# Designing a nanobody against a TusA family sulfurtransferase

The exposed edge of a β-strand poses a particular chemical problem. Its backbone offers hydrogen bonds, but a partner must displace water and line up accurately to use them, while also accommodating the surrounding side chains. Here that edge lay beside a helix on a sulfurtransferase TusA family protein from Sporomusaceae, and the binder was a 125-residue nanobody. Every structure and binding outcome below was predicted by modelling, not measured.

Target sequence: MKRLDMRGLSCPIPLMKTKEAMDAGAVELEVVVDEPAAWENISKLAISQGWQWVCSAGEGEWTLTLRKNA

Starting nanobody: DVQLVESGGGLVQPGGSLRLSCAASGRTLSDDVVGWFRQAPGKEREFVVAIYKGGGIYDAVSLEGRFTISRDNAKNTVYLQINSLRPEDTAVYYCASSERSDGYPVFREEDFDYWGQGTLVTVSS

Computed backbone of the complex, before any changes:
């Protein structure tokens, strides 16, 4: 449901914004990043919070779809 | 010791679908990152999709969502569903597994520890 376009933002900003959205009650997020470290860290955050993640890798950008488990 | 065996390849028409299977012995695949690669004639082997412990999926956007990975833990088997097949999907498809299971990015050939022998998918007109 909520989309976070984080392209052009350096770590840790994409991670922090994703965590803020999770804490604010989001249950589904789409996050777009353009740094490899950003998607790697966001996938680790998703695992630690019990969320499912899917990452679609494109040319120089990654789109993560995050869904809260149960 | 550890053995991965792919199956389900064959000849299909464009627009068709196939489900490939990767059955494992010697390791429990639910603890691994399991991925599919493919190698078309005369080309380098390329990454298709991987499923991580906990169900996370990393795929290539260039494949347009036509390739769906799933896992059946009871059968220690991973599947690749290939839809809307095109002649350019003709390749030998390989299953591979990596002992890394904790969300570390695993998608390059050197990241995988165990490999199957491959199953051929041929898409003809």
């Amino acid at each position: 449901m909520k989309r976070l376009d984080m392209r052009g933002l350096s770590c840790p900003i994409p991670l922090m914004k994703t965590k803020e959205a999770m804490d604010a009650g989001a249950v589904e997020l789409e996050v777009v990043v353009d740094e490899p470290a950003a998607w790697e860290n966001i996938s680790k955050l998703a695992i630690s919070q019990g969320w499912q993640w899917v990452c679609s890798a494109g040319e120089g950008e990654w789109t993560l779809t995050l869904r809260k488990n149960a | 010791d550890v053995q991965l065996v792919e199956s389900g390849g064959g000849l299909v028409q464009p627009g068709g679908s196939l489900r490939l299977s990767c059955a494992a012995s010697g390791r429990t695949l639910s603890d691994d990152v399991v991925g599919w690669f493919r190698q078309a004639p005369g080309k380098e082997r390329e990454f298709v999709v991987a499923i991580y412990k906990g169900g996370g999926i990393y795929d290539a956007v260039s494949l347009e969502g036509r390739f769906t990975i799933s896992r059946d833990n009871a059968k220690n088997t991973v599947y690749l569903q290939i839809n809307s097949l095109r002649p350019e999907d003709t390749a030998v498809y390989y299953c591979a597994s990596s002992e890394r299971s904790d969300g570390y990015p695993v998608f390059r050939e050197e990241d995988f520890d165990y490999w199957g022998q491959g199953t051929l998918v041929t898409v003809s007109s």

Numbering runs sequentially along each chain, without an antibody numbering scheme. Mutations always refer to the binder.

In the starting model, binder I57 and D59 in CDR2, with framework V61, formed backbone hydrogen bonds to target W53, C55 and A57. Binder Y52 and Y58 added aromatic contacts, and CDR3 P105 rested against target W39 and E40. Each design was made from and compared with the current lead, the best design up to that point.

## Y52L, Y58M, D59P and G103A

For predicted binding, Y52L, Y58M, D59P and G103A were very harmful. No reliable complex emerged. Binder Y52 had lain against target W53, and Y58 against W39, W53, C55, A57 and W62. Proline also lacks the amide hydrogen available to D59 for strand pairing. Any of these changes could have been responsible.

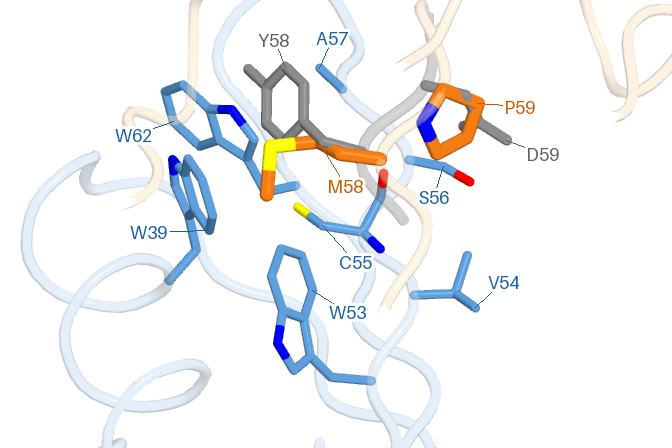
Y58M and D59P overlaid on the earlier pose near target W39, W53, C55 and A57, with old side chains gray, new ones orange and target residues blue. Here and below, any dashes link polar atoms that lie close in one sampled model; some don't hold up in repeat predictions, and the text doesn't count them.

## Y52I

For this binder, Y52I greatly hindered predicted binding. The model could no longer place the nanobody with confidence. Isoleucine is hydrophobic, but lacks the ring that had met target W53, suggesting that hydrophobicity alone was insufficient here.

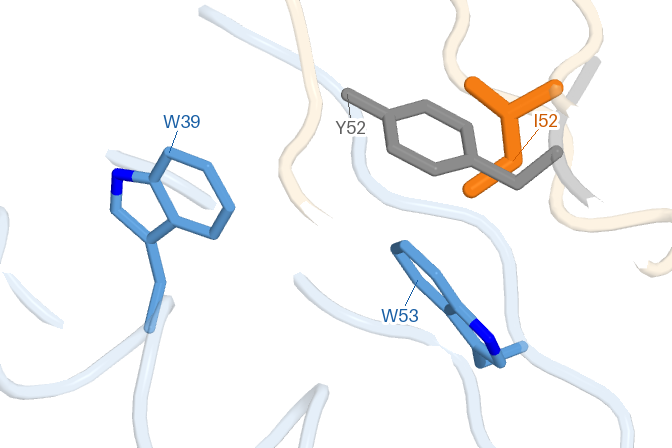
Y52I beside target W39 and W53.

## E109P

Versus the current lead, the E109P variant was predicted to be the stronger binder, and it took over. Neither residue at this CDR3 position made lasting contact with the target, so contacts did not explain the gain. Proline may have restricted the loop to useful conformations.

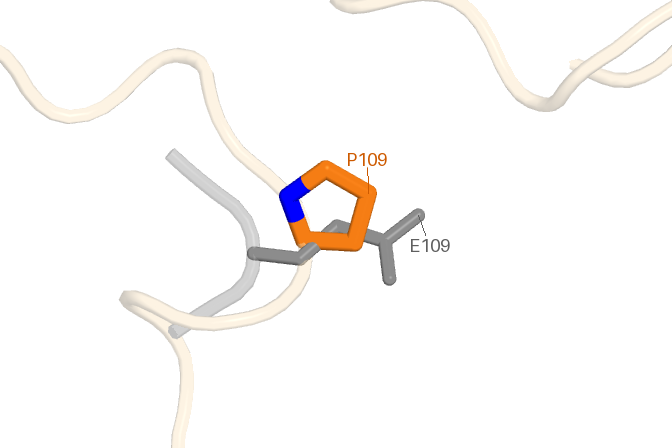
E109P, with no target residue close enough to draw.

## Y52W, Y58H, Y104F and P105S

With Y52W, Y58H, Y104F and P105S, the computed strength of binding shrank sharply. No dependable pose remained. Both CDR2 positions stayed aromatic, but their rings changed size, perhaps disturbing the fit to target W53 and W62. Serine also replaced the proline that had met target W39.

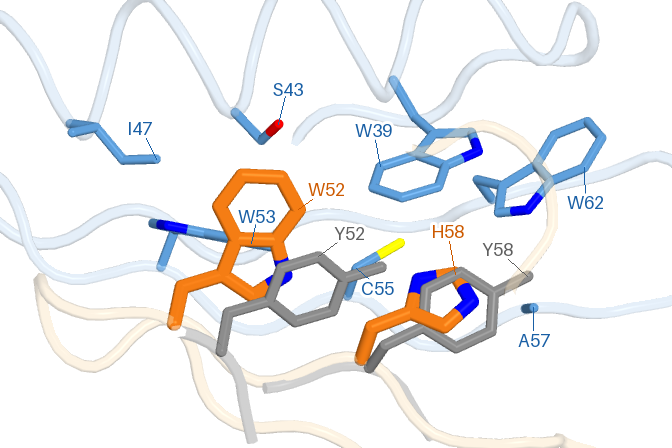
Y58H and Y52W near target W39, W53 and W62.

## G54R, G55D, Y58A and Y104N

The predicted effect of G54R, G55D, Y58A and Y104N on target engagement was a steep reduction. The binding position became uncertain. Alanine removed the ring and hydroxyl of binder Y58, which had hydrogen-bonded to target W62. Replacing the two glycines could also have strained CDR2, although they had hardly contacted the target.

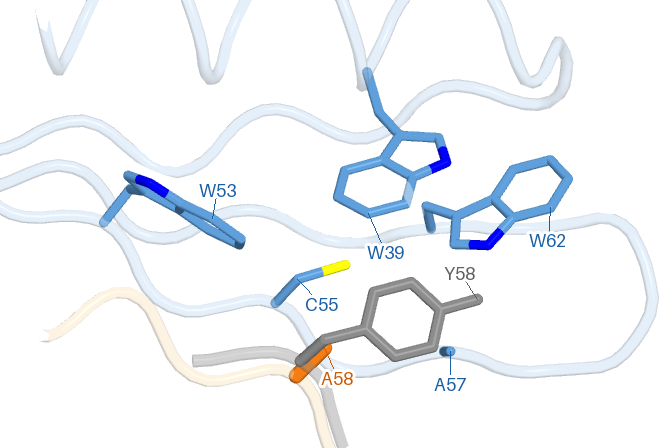
Y58A among target W39, W53, C55, A57 and W62.

## Y52I, Y58K, D102R and Y104L

For modelled binding, Y52I, Y58K, D102R and Y104L were highly detrimental. No convincing complex formed. Lysine brought a charge to the largely nonpolar patch around target W39 and W62. However, Y52I had already been damaging alone, so this design said little about the other mutations.

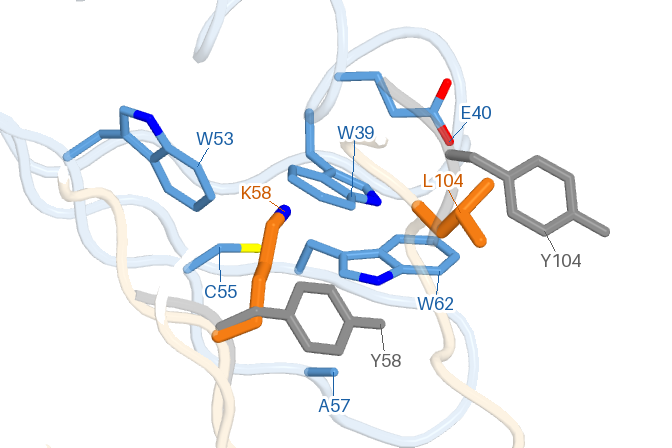
Y58K and Y104L overlaid on the earlier pose near target W39, E40 and W62.

## G55N, G103F, Y104F and V106R

G55N, G103F, Y104F and V106R helped predicted binding, and all four entered the current lead. Binder G103 had only grazed target E40 and K44, whereas F103 spread across W39, E40, S43, K44, I47 and W53. Binder N55 and F104 made marginal contacts, and R106 made none consistently. Covering the helix with a ring was a plausible source of the gain, but no design isolated it.

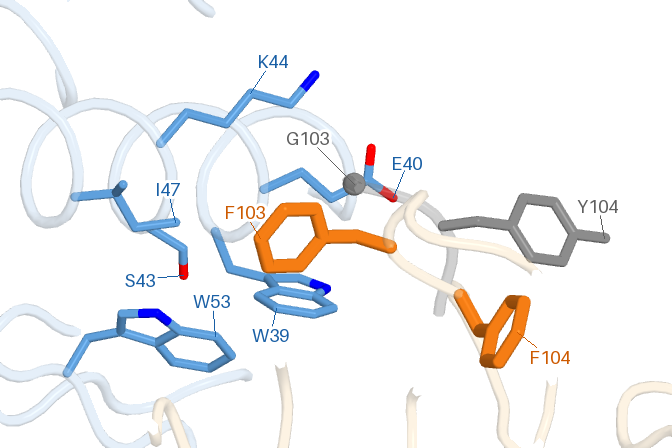
G103F and Y104F near target W39, E40, S43, K44, I47 and W53.

## I57L

Versus the current lead, the I57L variant was predicted to be a much weaker binder. Its pose could not be established. Binder I57 had paired its backbone with target W53 and C55 while its side chain rested on V54. Leucine has the same composition but branches farther from the backbone, so isoleucine's shape and greater preference for strands probably mattered.

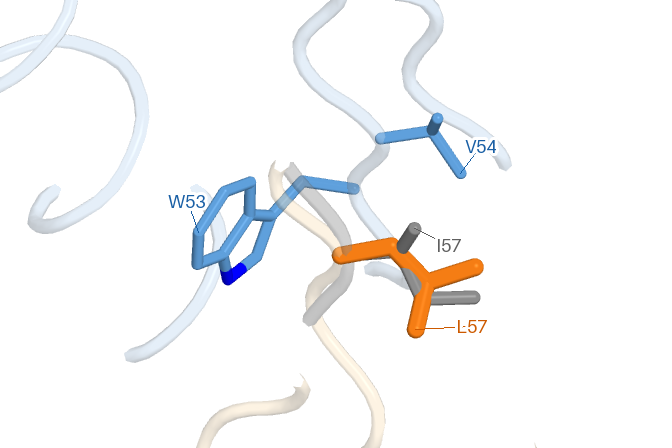
I57L next to target W53 and V54.

## N55G, G56Y, F103G and P109E

With N55G, G56Y, F103G and P109E, expected binding strength fell heavily. The model found no trustworthy arrangement. This design removed the F103 ring from the target helix, reversed two other adopted mutations and put a bulky residue near target Q52 and W53. Those effects could not be separated.

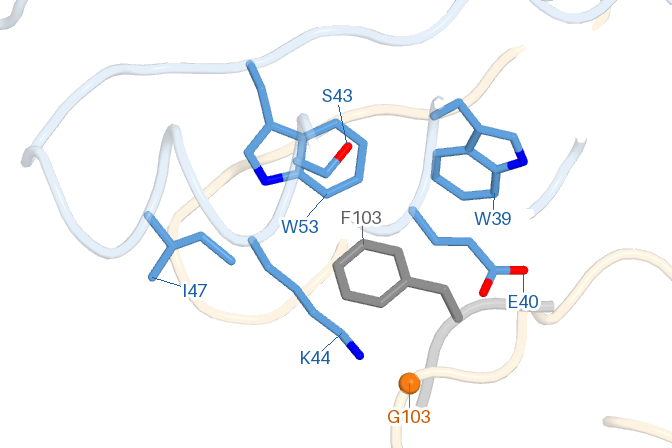
F103G overlaid on the earlier pose near target W39, S43, K44, I47 and W53.

## G56L

The computed effect of G56L on target engagement was a large decrease. The complex lost its defined pose. Binder G56 had just brushed target Q52 and W53. Leucine may have crowded the strand edge while offering its backbone no side-chain hydrogen bond.

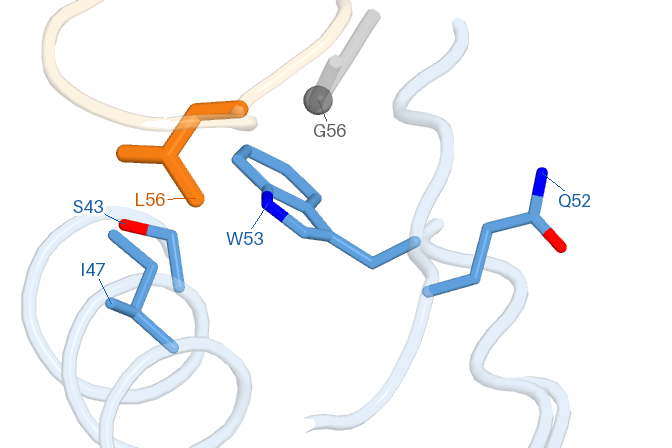
G56L near target S43, I47, Q52 and W53.

## Y52F, G54P, I57L and F104P

For predicted binding, Y52F, G54P, I57L and F104P were severely harmful. No credible binding mode appeared. I57L alone could account for that, so the design revealed little about the two prolines, or about whether binder Y52 needed its hydroxyl beside target W53.

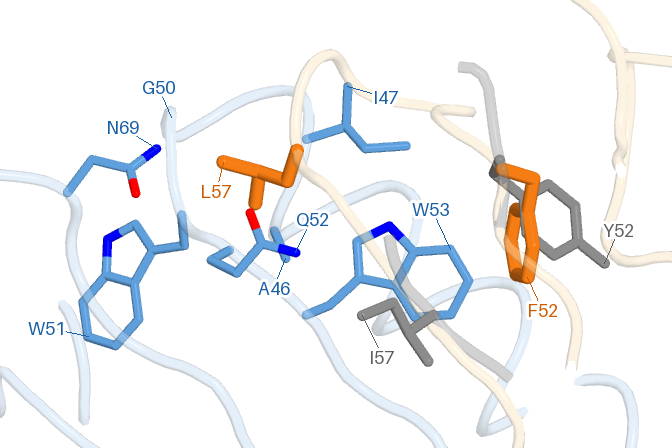
I57L and Y52F overlaid on the earlier pose near target I47, Q52 and W53.

## G56H, D59S, F103D and F104S

G56H, D59S, F103D and F104S were roughly neutral for predicted binding, and the current lead was kept. Binder D103 retained only target K44 from the broad phenylalanine footprint, and S104 drifted out of contact. Binder S59 kept the strand pairing but lost the contacts with target S56.

Meanwhile, binder H56 met target I47, Q52 and W53 and hydrogen-bonded to the W53 backbone. Binder Y58 gained contact with target W53, and P105 with W39 and E40. These gains may have offset the losses.

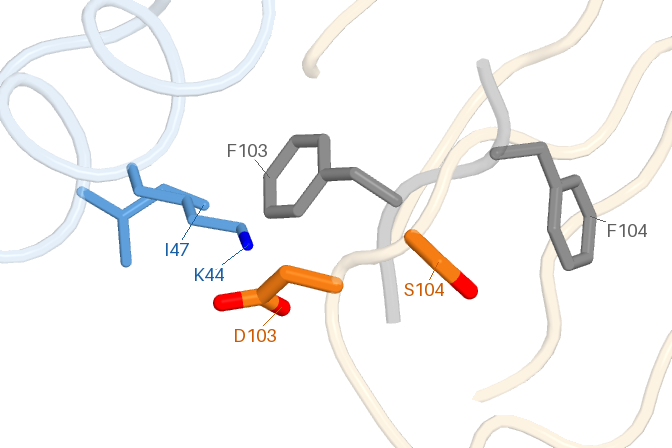
F103D and F104S near target K44 and I47, with the old binder overlaid on the new pose.

## N55E

Versus the current lead, the N55E variant was predicted to be the weaker binder. Binder N55 had lightly touched target Q52 and W53, and glutamate kept only the W53 contact. So small a change explained little, though the longer, charged side chain may have suited the loop less well.

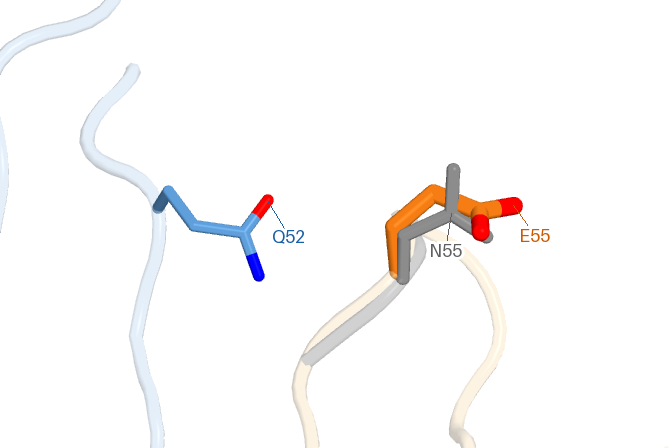
N55E near target Q52.

## G56N and D59Y

With G56N and D59Y, modelled binding strength grew, and this design became the current lead. Binder N56 lay against target W53 and hydrogen-bonded to its backbone, much as histidine had. Binder Y59 preserved the pairing with target C55 and A57, exchanging contact with S56 for nonpolar contact with V54.

Elsewhere, binder Y58 gained target W53, V61 lost its hydrogen bond to target A57, and F103 left target W39 and S43. The interface seemed to have shifted, and neither mutation could be credited alone.

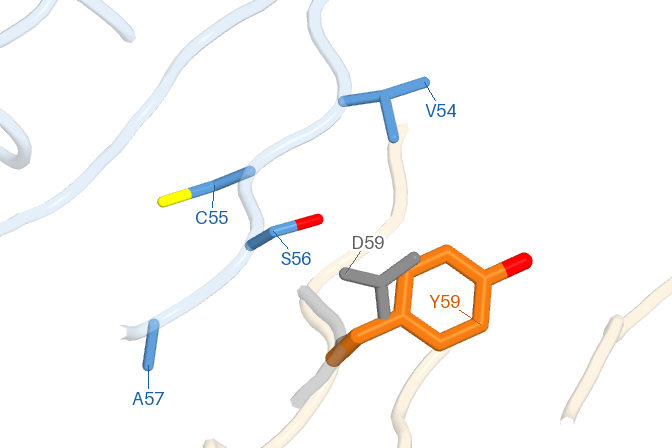
D59Y along target V54, C55, S56 and A57.

## F104K

Predicted target engagement with F104K was comparable to that of the current lead, which was retained. Binder F104 had by now settled against target S43, K44 and W53, while lysine held no stable contact. Binder F103 gained target I47, perhaps compensating. A residue could evidently sit in the interface without being essential.

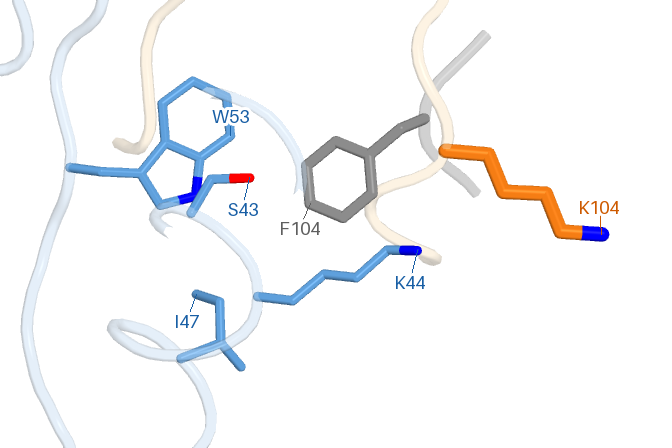
F104K near target S43, K44, I47 and W53.

## Y52W, N55D, N56K and I57L

For computed binding, Y52W, N55D, N56K and I57L were very damaging. The nanobody's placement became unreliable. The mutations altered a stretch that had hydrogen-bonded to target Q52, W53 and C55 and introduced two charges, but I57L again offered a sufficient explanation.

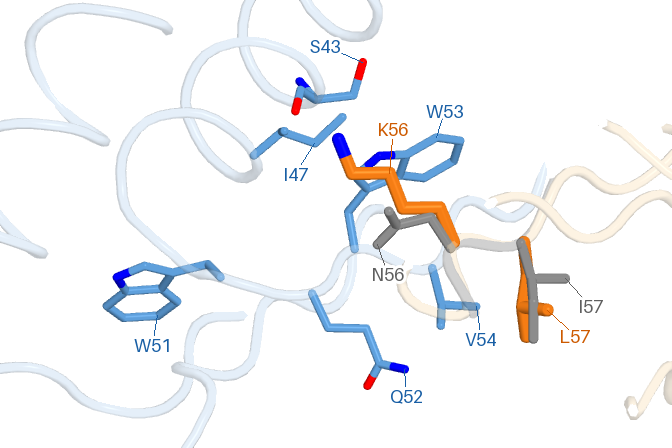
N56K and I57L overlaid on the earlier pose near target Q52, W53 and V54.

## N55T, N56G, I57A and Y59F

N55T, N56G, I57A and Y59F strongly hindered predicted binding. Binder A57 and F59 kept the strand pairing, and F59 still met target V54. However, binder A57 no longer reached V54, positions 55 and 56 lost their hydrogen bonds to target Q52 and W53, and binder Y58 left W53. Binder F103 gained target W39, S43 and K44, yet these contacts and the backbone pairing apparently could not make up the losses.

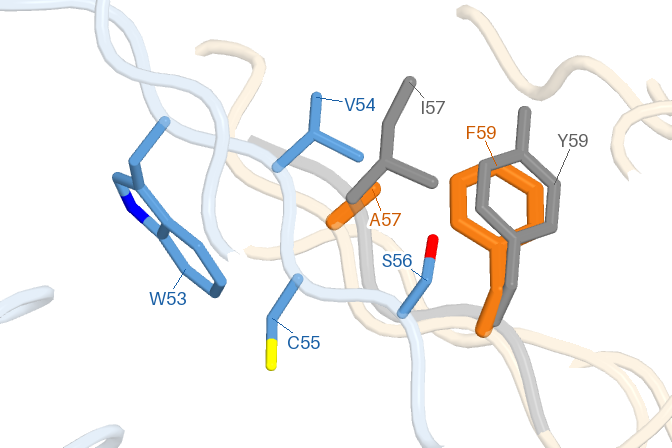
Y59F and I57A along target W53, V54, C55 and S56.

## N56T

Versus the current lead, the N56T variant was expected to be a far weaker binder. No well-defined complex remained. Threonine is polar, but shorter than asparagine and branched next to the backbone. It may have crowded the loop while failing to reach the target W53 backbone.

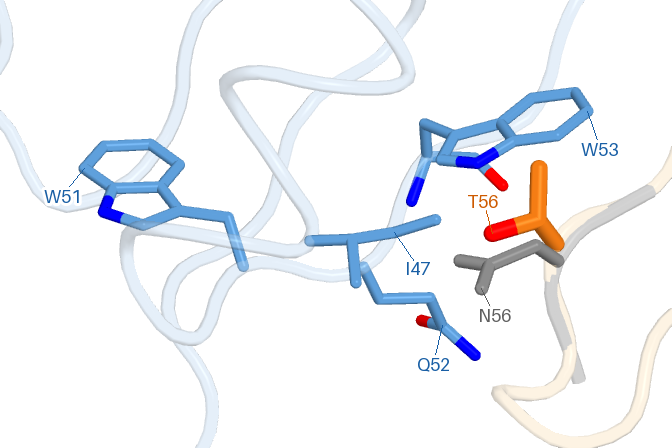
N56T overlaid on the earlier pose near target I47, W51, Q52 and W53.

## The final design

The best design overall was the G56N and D59Y variant, which also carried G55N, G103F, Y104F, V106R and E109P. It was predicted to bind far better than the starting nanobody, with moderate confidence in the modelled interface.

Final nanobody: DVQLVESGGGLVQPGGSLRLSCAASGRTLSDDVVGWFRQAPGKEREFVVAIYKGNNIYYAVSLEGRFTISRDNAKNTVYLQINSLRPEDTAVYYCASSERSDFFPRFRPEDFDYWGQGTLVTVSS

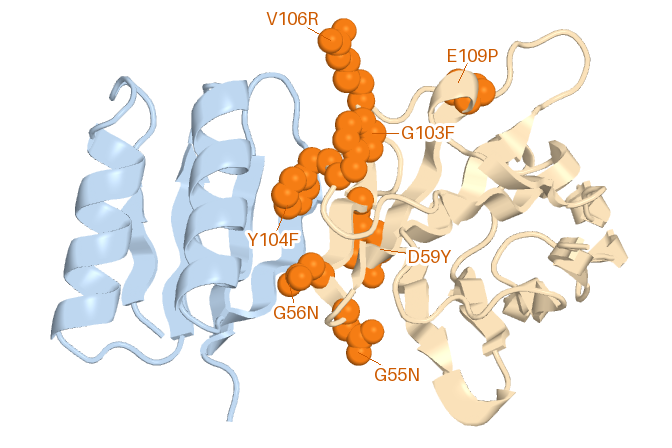
The final complex, with the target pale blue, the binder pale orange and side chains that differ from the start as orange spheres.

## What this target wants from a binder

The predictions favored a CDR2 that paired with target W53, C55 and A57 through binder positions 57 and 59, with isoleucine at 57 against target V54. Position 59 accepted aspartate, serine or tyrosine. They also favored binder Y52 against target W53 and Y58 against the W39 and W62 patch, although Y58 was never changed alone.

At binder position 56, glycine was workable, while asparagine and histidine could hydrogen-bond to the target W53 backbone. Asparagine was preferred to glutamate at 55. CDR3 was more forgiving: phenylalanines at 103 and 104 could cover the target helix but were replaceable, and proline at 109 helped predicted binding without direct contact.

The clearest things to avoid were isoleucine at binder position 52, leucine at 57, and leucine or threonine at 56. Each alone sharply weakened predicted binding, suggesting that this strand edge demanded precise side-chain shape as well as suitable polarity.